Q: The target is a bacterial EthD domain-containing protein: MHSIVFIFKRHAELTLEEFYHHYEHVHGPIARQLPGLVEYRQHPVREAGSGDGDYADKLQGYDAISTYTFESAEAAAVAWTSETGKILDDDTLRMLDVSTMITMPVTIRTVFTQS

The starting minibinder is: NESSEETKEKVKEKIVKRLMRLFKRVIEAFKKASSDGGDDDDDKELAQAIALFLKNFQIFLSIYEELN

The predicted pose of the binder on its target:
């Protein structure tokens, strides 16, 4: 398995509402079509509510976390270079601030899931 | 085996193709930012294109070392 995490701020021209709509309804459907994708998760950062206490002070102006998982590094390379990958690159430039985006290779481990 | 070697070669070719595409976008954005009609939005577009290219170039270097 080959997993990558992207942590990003919305593009400066987008309001938060415009960003959430675009992320889910435009970017998501493009990303979902990447060949060889095993899993794709969106984690839009929400406003803190009652019960969020200490979590709220960790917001640093970042608006979302995306996680992509492929079977291998080779599968990921094929996906990023595909026609869908090209369209996704174009959409990325419209949706988020690439200069401050954080990119990390990760290992995903599900230690517990309530069924 | 030979199919594994062919797969690695195809991966290298695809990565190079994507890097060239991203670099071409940098060049086009630079031309816009350098034109008489260039503005602050053109400079931001250039910065975005450069950042995307550099992040992918770093990934390429990591994969290239692994494949060699």
């Amino acid at each position: 398995m080959h997993s990558i995490v992207f942590i990003f701020k919305r593009h400066a021209e987008l309001t938060l509402e415009e960003f959430y709509h675009h992320y889910e309804h435009v970017h998501g459907p493009i990303a979902r079509q990447l060949p060889g994708l095993v899993e794709y998760r969106q984690h839009p950062v929400r406003e803190a509510g009652s019960g969020d206490g200490d979590y709220a002070d960790k917001l640093q102006g970042y608006d979302a976390i995306s996680t992509y998982t492929f079977e291998s590094a080779e599968a990921a390379a094929v996906a990023w270079t595909s026609e869908t990958g090209k369209i996704l690159d174009d959409d990325t430039l419209r949706m988020l601030d690439v200069s401050t985006m954080i990119t990390m290779p990760v290992t995903i481990r599900t230690v517990f899931t309530q069924s | 085996n030979e199919s594994s070697e062919e797969t690695k070669e195809k991966v290298k070719e695809k990565i190079v193709k994507r890097l060239m595409r991203l670099f071409k976008r940098v060049i086009e954005a630079f031309k816009k930012a350098s034109s008489d009609g260039g503005d602050d939005d053109d400079d931001k577009e250039l910065a975005q294109a450069i950042a995307l290219f550099l992040k992918n170039f770093q990934i390429f270097l990591s994969i290239y070392e692994e494949l060699n």

A: All structures and effects on binding here are a model's predictions, not measurements.

Q: Is the binder's Q48L, A49K, L52D mutant predicted to retain less affinity than the starting template?

A: Yes, it is predicted to retain less. Binder Q48 hydrogen-bonds to the backbone of target L93, L96 and V98, which leucine's side chain cannot do. Binder L52 rests on target L93 and V98, a greasy spot for aspartate, while A49 only grazes L93. The mutant has no reliable pose, so the blame cannot be divided.

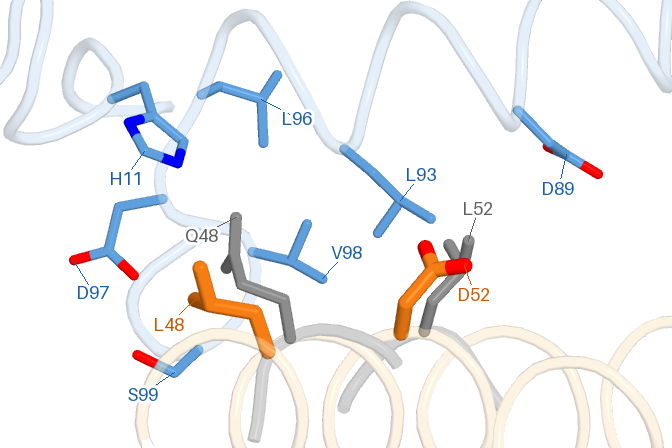
Q48L and L52D overlaid on the earlier pose near target L93, L96 and V98, with old side chains gray, new ones orange and target residues blue. In every panel, a dashed line is a polar contact in that particular model; the text goes by what most predictions agree on, which may be fewer bonds.

Q: Should K14S with L52E be expected to gain binding?

A: No, it is expected to lose binding, and its placement is uncertain. Serine may be too short to keep binder K14's contact with target V78, and glutamate brings charge to the hydrophobic site of binder L52.

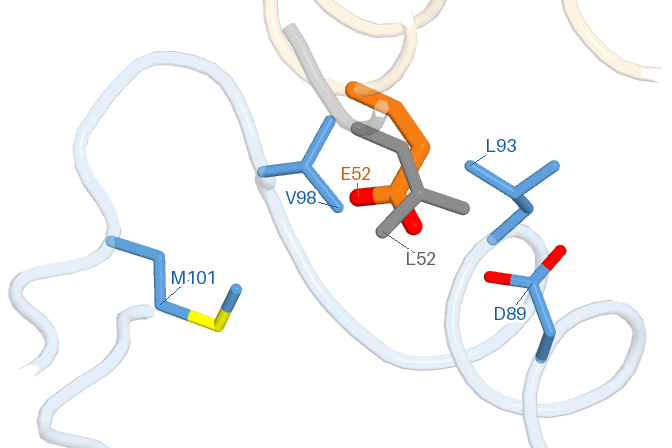
L52E beside target L93, V98 and M101.

Q: Would A51T with K55Y hurt how the binder sticks?

A: Yes, it's predicted to hurt. Binder A51 sits against target V98 and S99, and K55 touches target M101 and hydrogen-bonds to its backbone. Both replacements add bulk that might crowd this stretch, but there is no dependable pose to check.

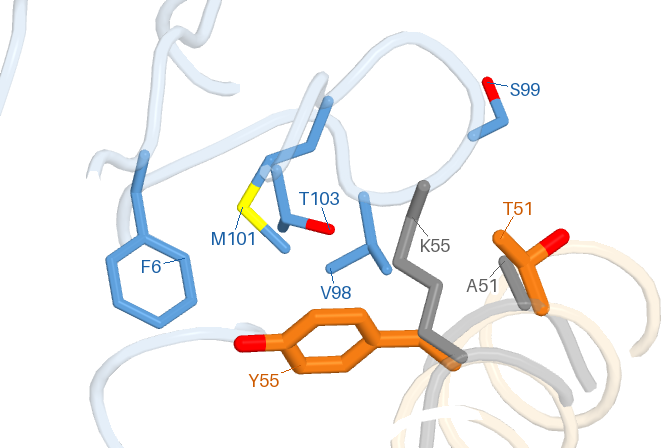
K55Y and A51T near target V98, S99 and M101.

Q: Does Q48F, L52F, K55Y leave less predicted affinity than the template has?

A: Yes, less, with no settled pose. Three aromatic rings replace the binder side chains meeting target L93, V98 and M101. Lost backbone hydrogen bonds and excess bulk could both contribute.

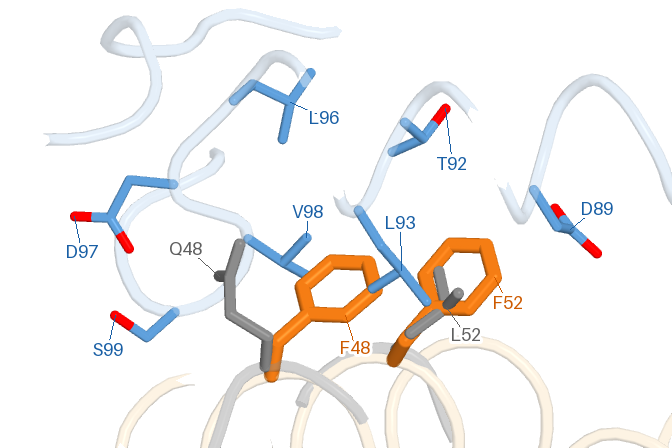
Q48F and L52F overlaid on the earlier pose near target L93, L96 and V98.

Q: Should V11G with R18A count as a gain of binding?

A: No, the model predicts a loss and cannot place the binder confidently. The replacements remove the binder side chain touching target E74 and the arginine that lies on target W80 and pairs with D89. Glycine also tends to destabilize helices.

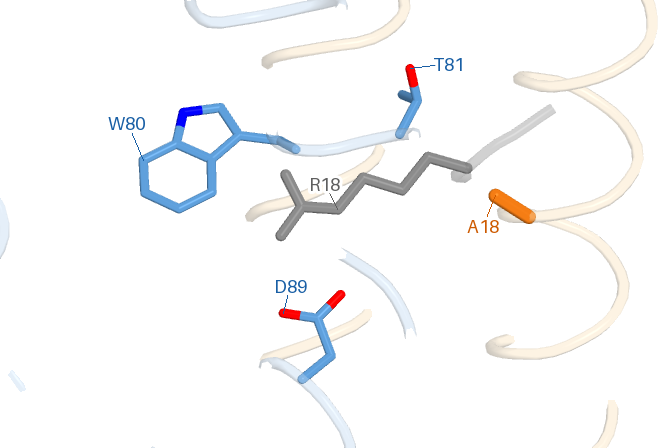
R18A near target W80, T81 and D89.

Q: Would R18T with A49K weaken the binder's hold?

A: No, it should help a great deal, and this becomes the template. Binder T18 gives up arginine's contacts and only brushes target T81, while K49 now lies against target L93.

The pose also shifts. Binder K55 reaches target F6 and forms a salt bridge with D89, and binder Q48 gains a hydrogen bond to target D97. Binder V11 and K14 loosen from target E74 and V78, and R21 loses its bond to the target's W80 backbone. The new seating may explain the gain, though neither replacement can be credited alone.

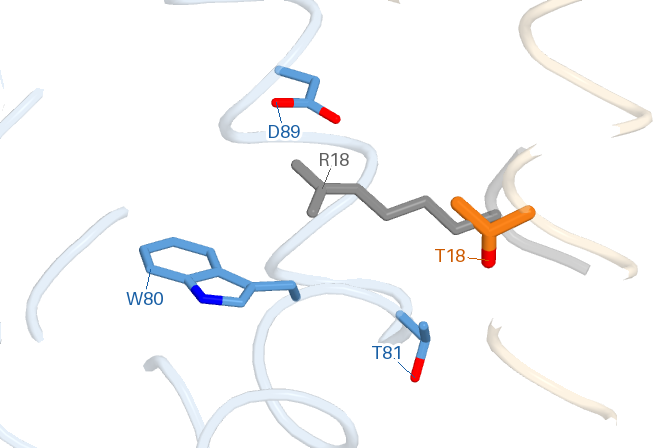
R18T near target W80, T81 and D89.

Q: Does the A51K, I59L, E66H mutant retain less affinity than this template?

A: Yes, far less is predicted, and its pose is unresolved. Lysine may not fit where binder A51 meets target V98 and S99. The other replacements alter the binder side chains against target F6 and T103 (I59) and A73 (E66), so any of them could matter.

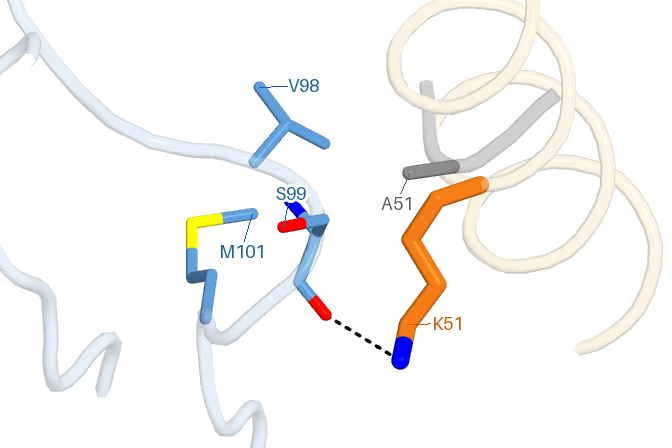
A51K beside target V98, S99 and M101.

Q: Is Q48M with Q58H expected to gain binding?

A: No, it is expected to lose a lot. Binder M48 touches target L93, D97 and V98, but gives up glutamine's hydrogen bonds to D97, S99 and the V98 backbone. Binder position 58 loses only a faint contact with target T103, so the missing hydrogen bonds seem the likelier cause.

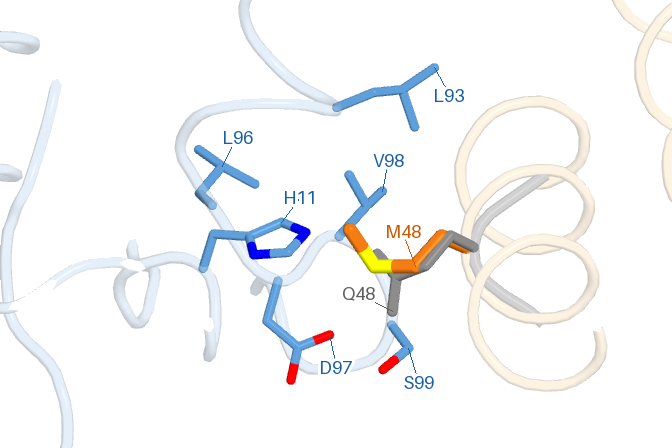
Q48M among target L93, D97, V98 and S99.

Q: Would K55F alone hurt?

A: Yes, it's predicted to hurt badly. The ring keeps lysine's contacts with target F6 and M101 and adds T103, but the salt bridge to target D89 disappears. Binder I59 also comes off target F6 and T103, and binder I15 off A77. New contacts from binder T18 and L52 apparently cannot offset a lost charge pair and displaced neighbors.

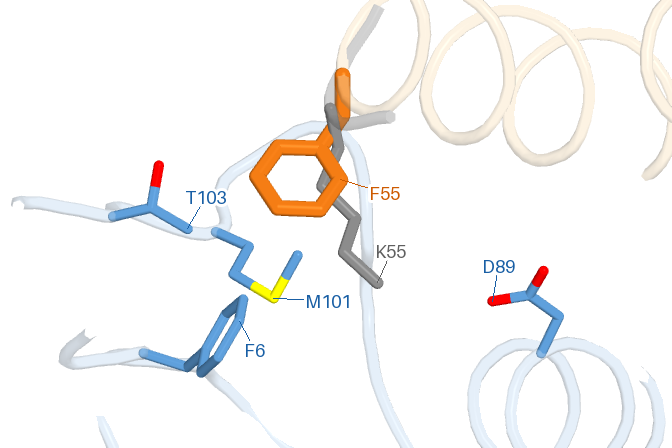
K55F among target F6, D89, M101 and T103.

Q: Does R25Y, N56R, L67H lower the predicted affinity?

A: Yes, sharply, leaving no trustworthy pose. Tyrosine cannot keep binder R25's salt bridge with target D90, and histidine is more polar than the L67 that rests on target E74. Binder N56 only skims target D89; arginine could pair with that acid, but its own effect is hidden here.

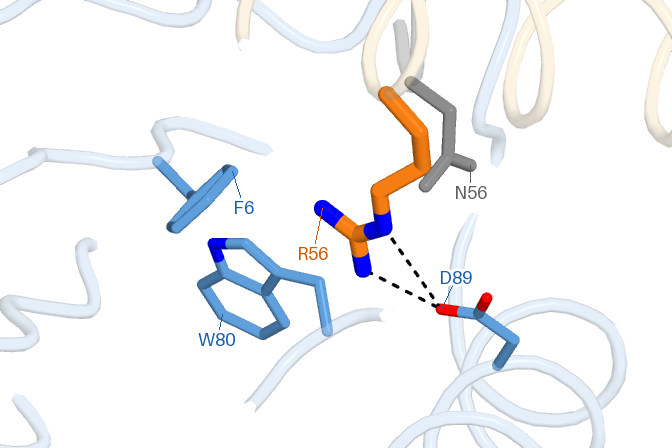
N56R near target F6, W80 and D89.

Q: Should V11G, F60Y, I63R be considered a gain-of-binding mutant?

A: No, a large loss is predicted, with the binding mode unclear. Binder F60 covers target W80 and T81, and I63 covers target H2, A73 and A77. A hydroxyl and a long charged side chain may suit this largely nonpolar surface poorly. Binder V11 makes only light contact, though glycine could weaken its helix.

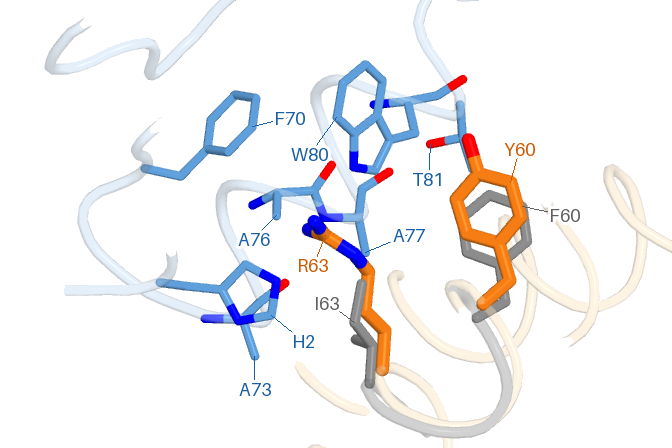
I63R and F60Y overlaid on the earlier pose near target A73, A77, W80 and T81.

Q: Would K8W, I15Y, R25K hurt how it sticks?

A: Yes, it's predicted to hurt greatly, and no convincing pose emerges. Tyrosine may be too large where binder I15 meets target A77, and lysine may not reproduce binder R25's pairing with target D90. Binder K8 hardly reaches target E74, so its contacts say little about tryptophan.

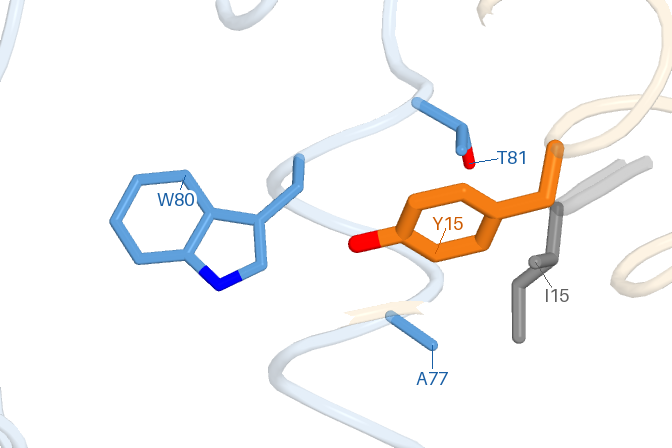
I15Y near target A77, W80 and T81.

Q: Does Q48V with K49Q retain less affinity?

A: Yes, the model gives it less. Binder V48 touches target L93 but loses the hydrogen bonds to target D97, V98 and S99, while Q49 has less contact with L93 than lysine has. Gains elsewhere, including a hydrogen bond from binder N56 to target D89, apparently fall short.

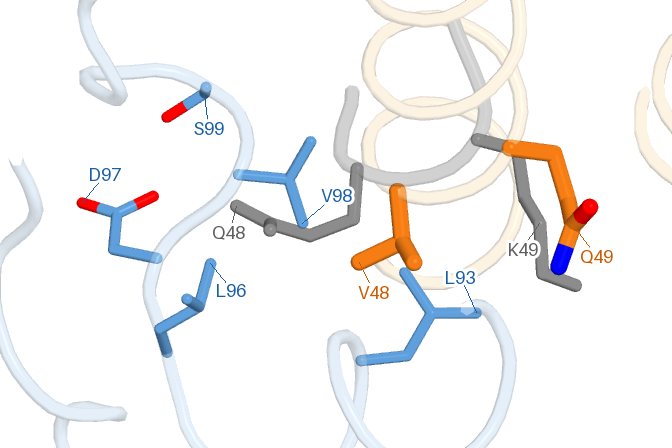
Q48V and K49Q near target L93, D97, V98 and S99.

Q: Should L67I be expected to gain binding?

A: Yes, a gain is predicted, and it joins the template. Either side chain rests on target E74, and binder T18 now settles against target T81. Isoleucine's branching may seat the helix end better, but the contacts explain little.

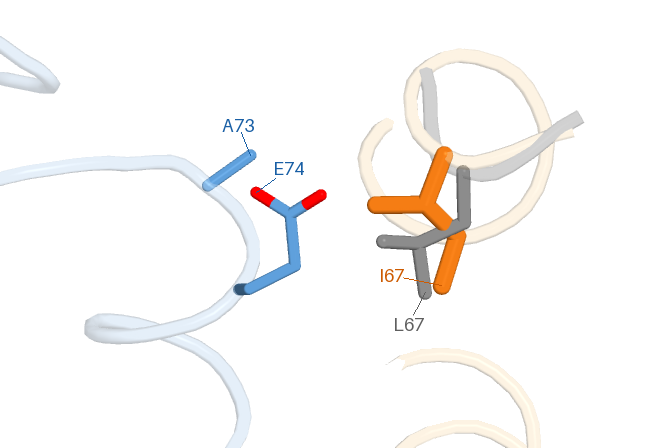
L67I beside target A73 and E74.

Q: Would L52N with I67Q hurt?

A: Yes, it should hurt severely, and the pose becomes uncertain. Binder L52 lies against target D89 and L93, and I67 against target E74. Even acidic side chains have nonpolar stems, which these amides probably cover less well.

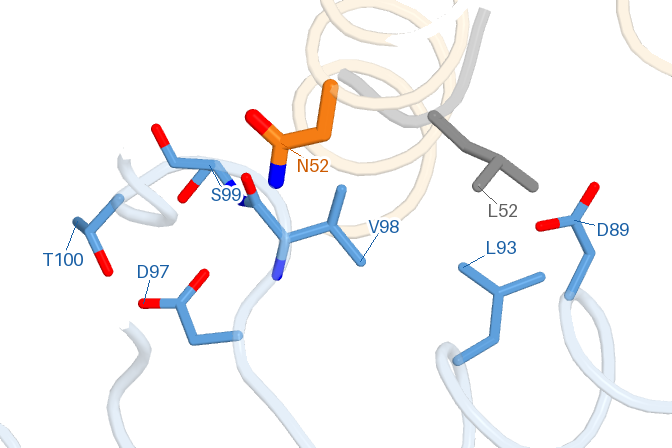
L52N overlaid on the earlier pose near target D89, L93 and V98.

Q: Does V11I with I15M retain less affinity than the template?

A: No, it is predicted to hold more, and both replacements are kept. Binder I11 makes firm contact with target E74 and V78, which valine only grazes, and M15 stays on target A77. Binder I63 adds target A76, while T18 eases off T81. Slightly longer hydrophobic side chains plausibly fill this gap better.

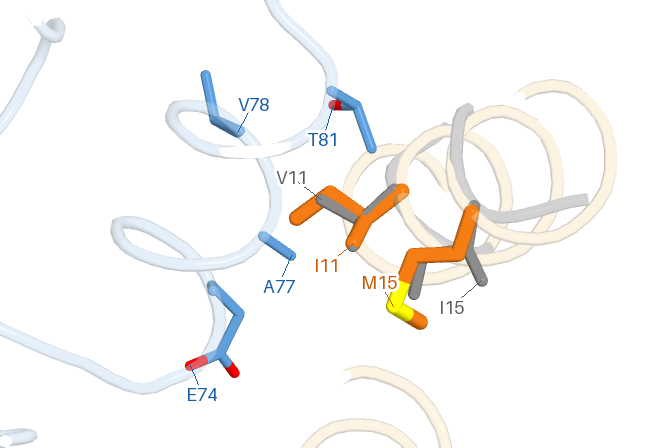
V11I and I15M near target E74, A77 and V78.

Q: Is T18L a gain-of-binding mutant?

A: No, it loses predicted binding. Binder L18 leans on target T81 and K86, whereas threonine scarcely reaches T81. The added contact does not explain the loss, though a greasy side chain may be a poor match for these polar neighbors.

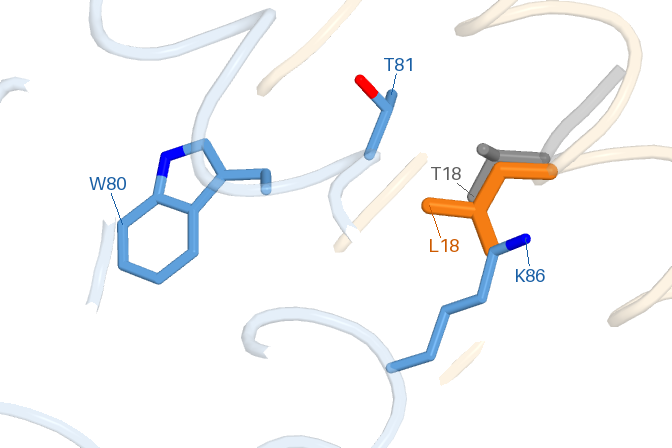
T18L near target W80, T81 and K86.

Q: Would K55H, N56K, S62D hurt how the binder sticks?

A: No, it should help, and all three enter the template. Binder H55 stays against target M101 and hydrogen-bonds to its backbone and to T103. It gives up target F6 and the D89 salt bridge, but binder K56 now pairs with D89. Binder D62 comes just within reach of target H2 and P105, while binder E66 gains a hydrogen bond to H2 and I67 reaches A73.

Unlike F55, histidine brings hydrogen bonds and has a neighbor to take over the charge pair. That may explain the difference, although no replacement here is isolated.

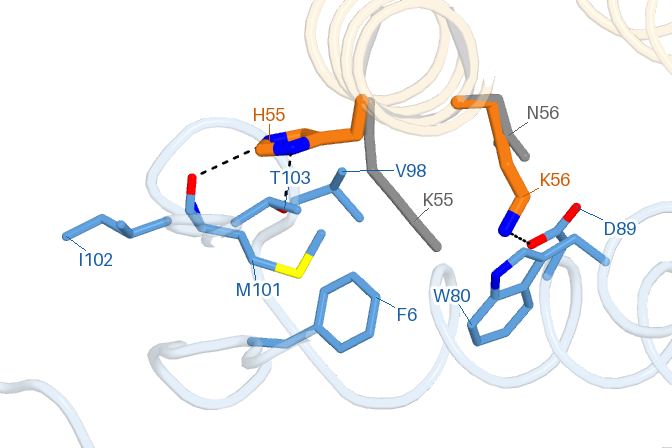
K55H and K56 from N56K near target D89, M101 and T103.

Q: Does S3L leave less affinity than the template has?

A: No, predicted affinity is about the same, so the template keeps serine. Binder L3 touches target E74, where serine has no lasting contact, and Q48 adds contact with target V98. Binder I67 loses target A73, however, and the changes may cancel.

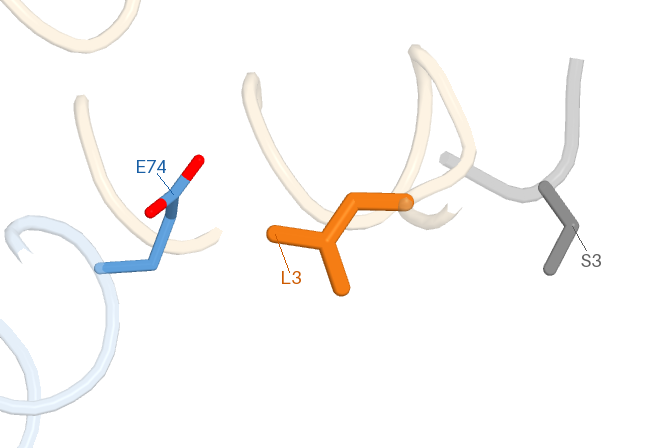
S3L near target E74, with the old binder overlaid on the new pose.

Q: Which design comes out best overall?

A: The template carrying V11I, I15M, R18T, A49K, K55H, N56K, S62D and L67I. It has a confidently modelled interface and far better predicted binding than the start.

Its sequence is: NESSEETKEKIKEKMVKTLMRLFKRVIEAFKKASSDGGDDDDDKELAQKIALFLHKFQIFLDIYEEIN

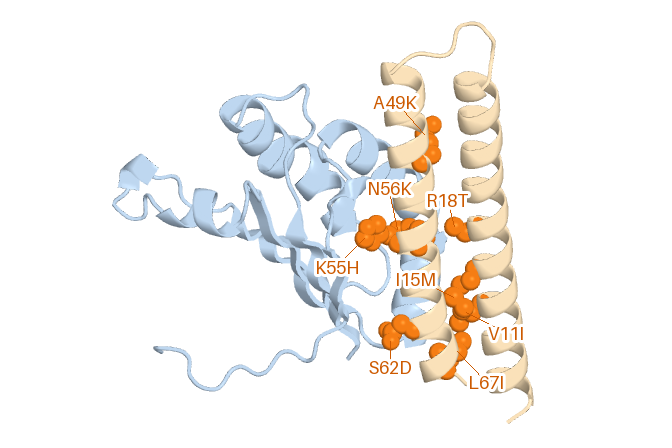
The final complex, with the target pale blue, the binder pale orange and side chains that differ from the start as orange spheres.

Q: What does this target want from a binder?

A: The predictions favor a hydrophobic face with specific polar anchors. Binder I59 covers target I4, F6 and T103, F60 covers W80 and T81, and L52 lies on D89 and L93. Medium-sized hydrophobic side chains at binder 11, 15, 63 and 67 fit along the target helix from A73 to V78, and small A51 fits against target V98 and S99.

For anchors, they favor binder Q48 hydrogen-bonding to the target's D97 to S99 stretch, H55 to target M101 and T103, and E66 to target H2. Target D89 and D90 take positive partners, binder K56 and R25. Threonine at binder 18 with lysine at 49 accompanies the preferred pose.

They disfavor hydrophobic replacements at binder 48, polar residues or phenylalanine at 52, larger residues at 51, and phenylalanine or tyrosine at 55, although most of that evidence comes from combined replacements. K55F and T18L, each made alone, suggest that extra hydrophobic contact by itself does not improve predicted binding.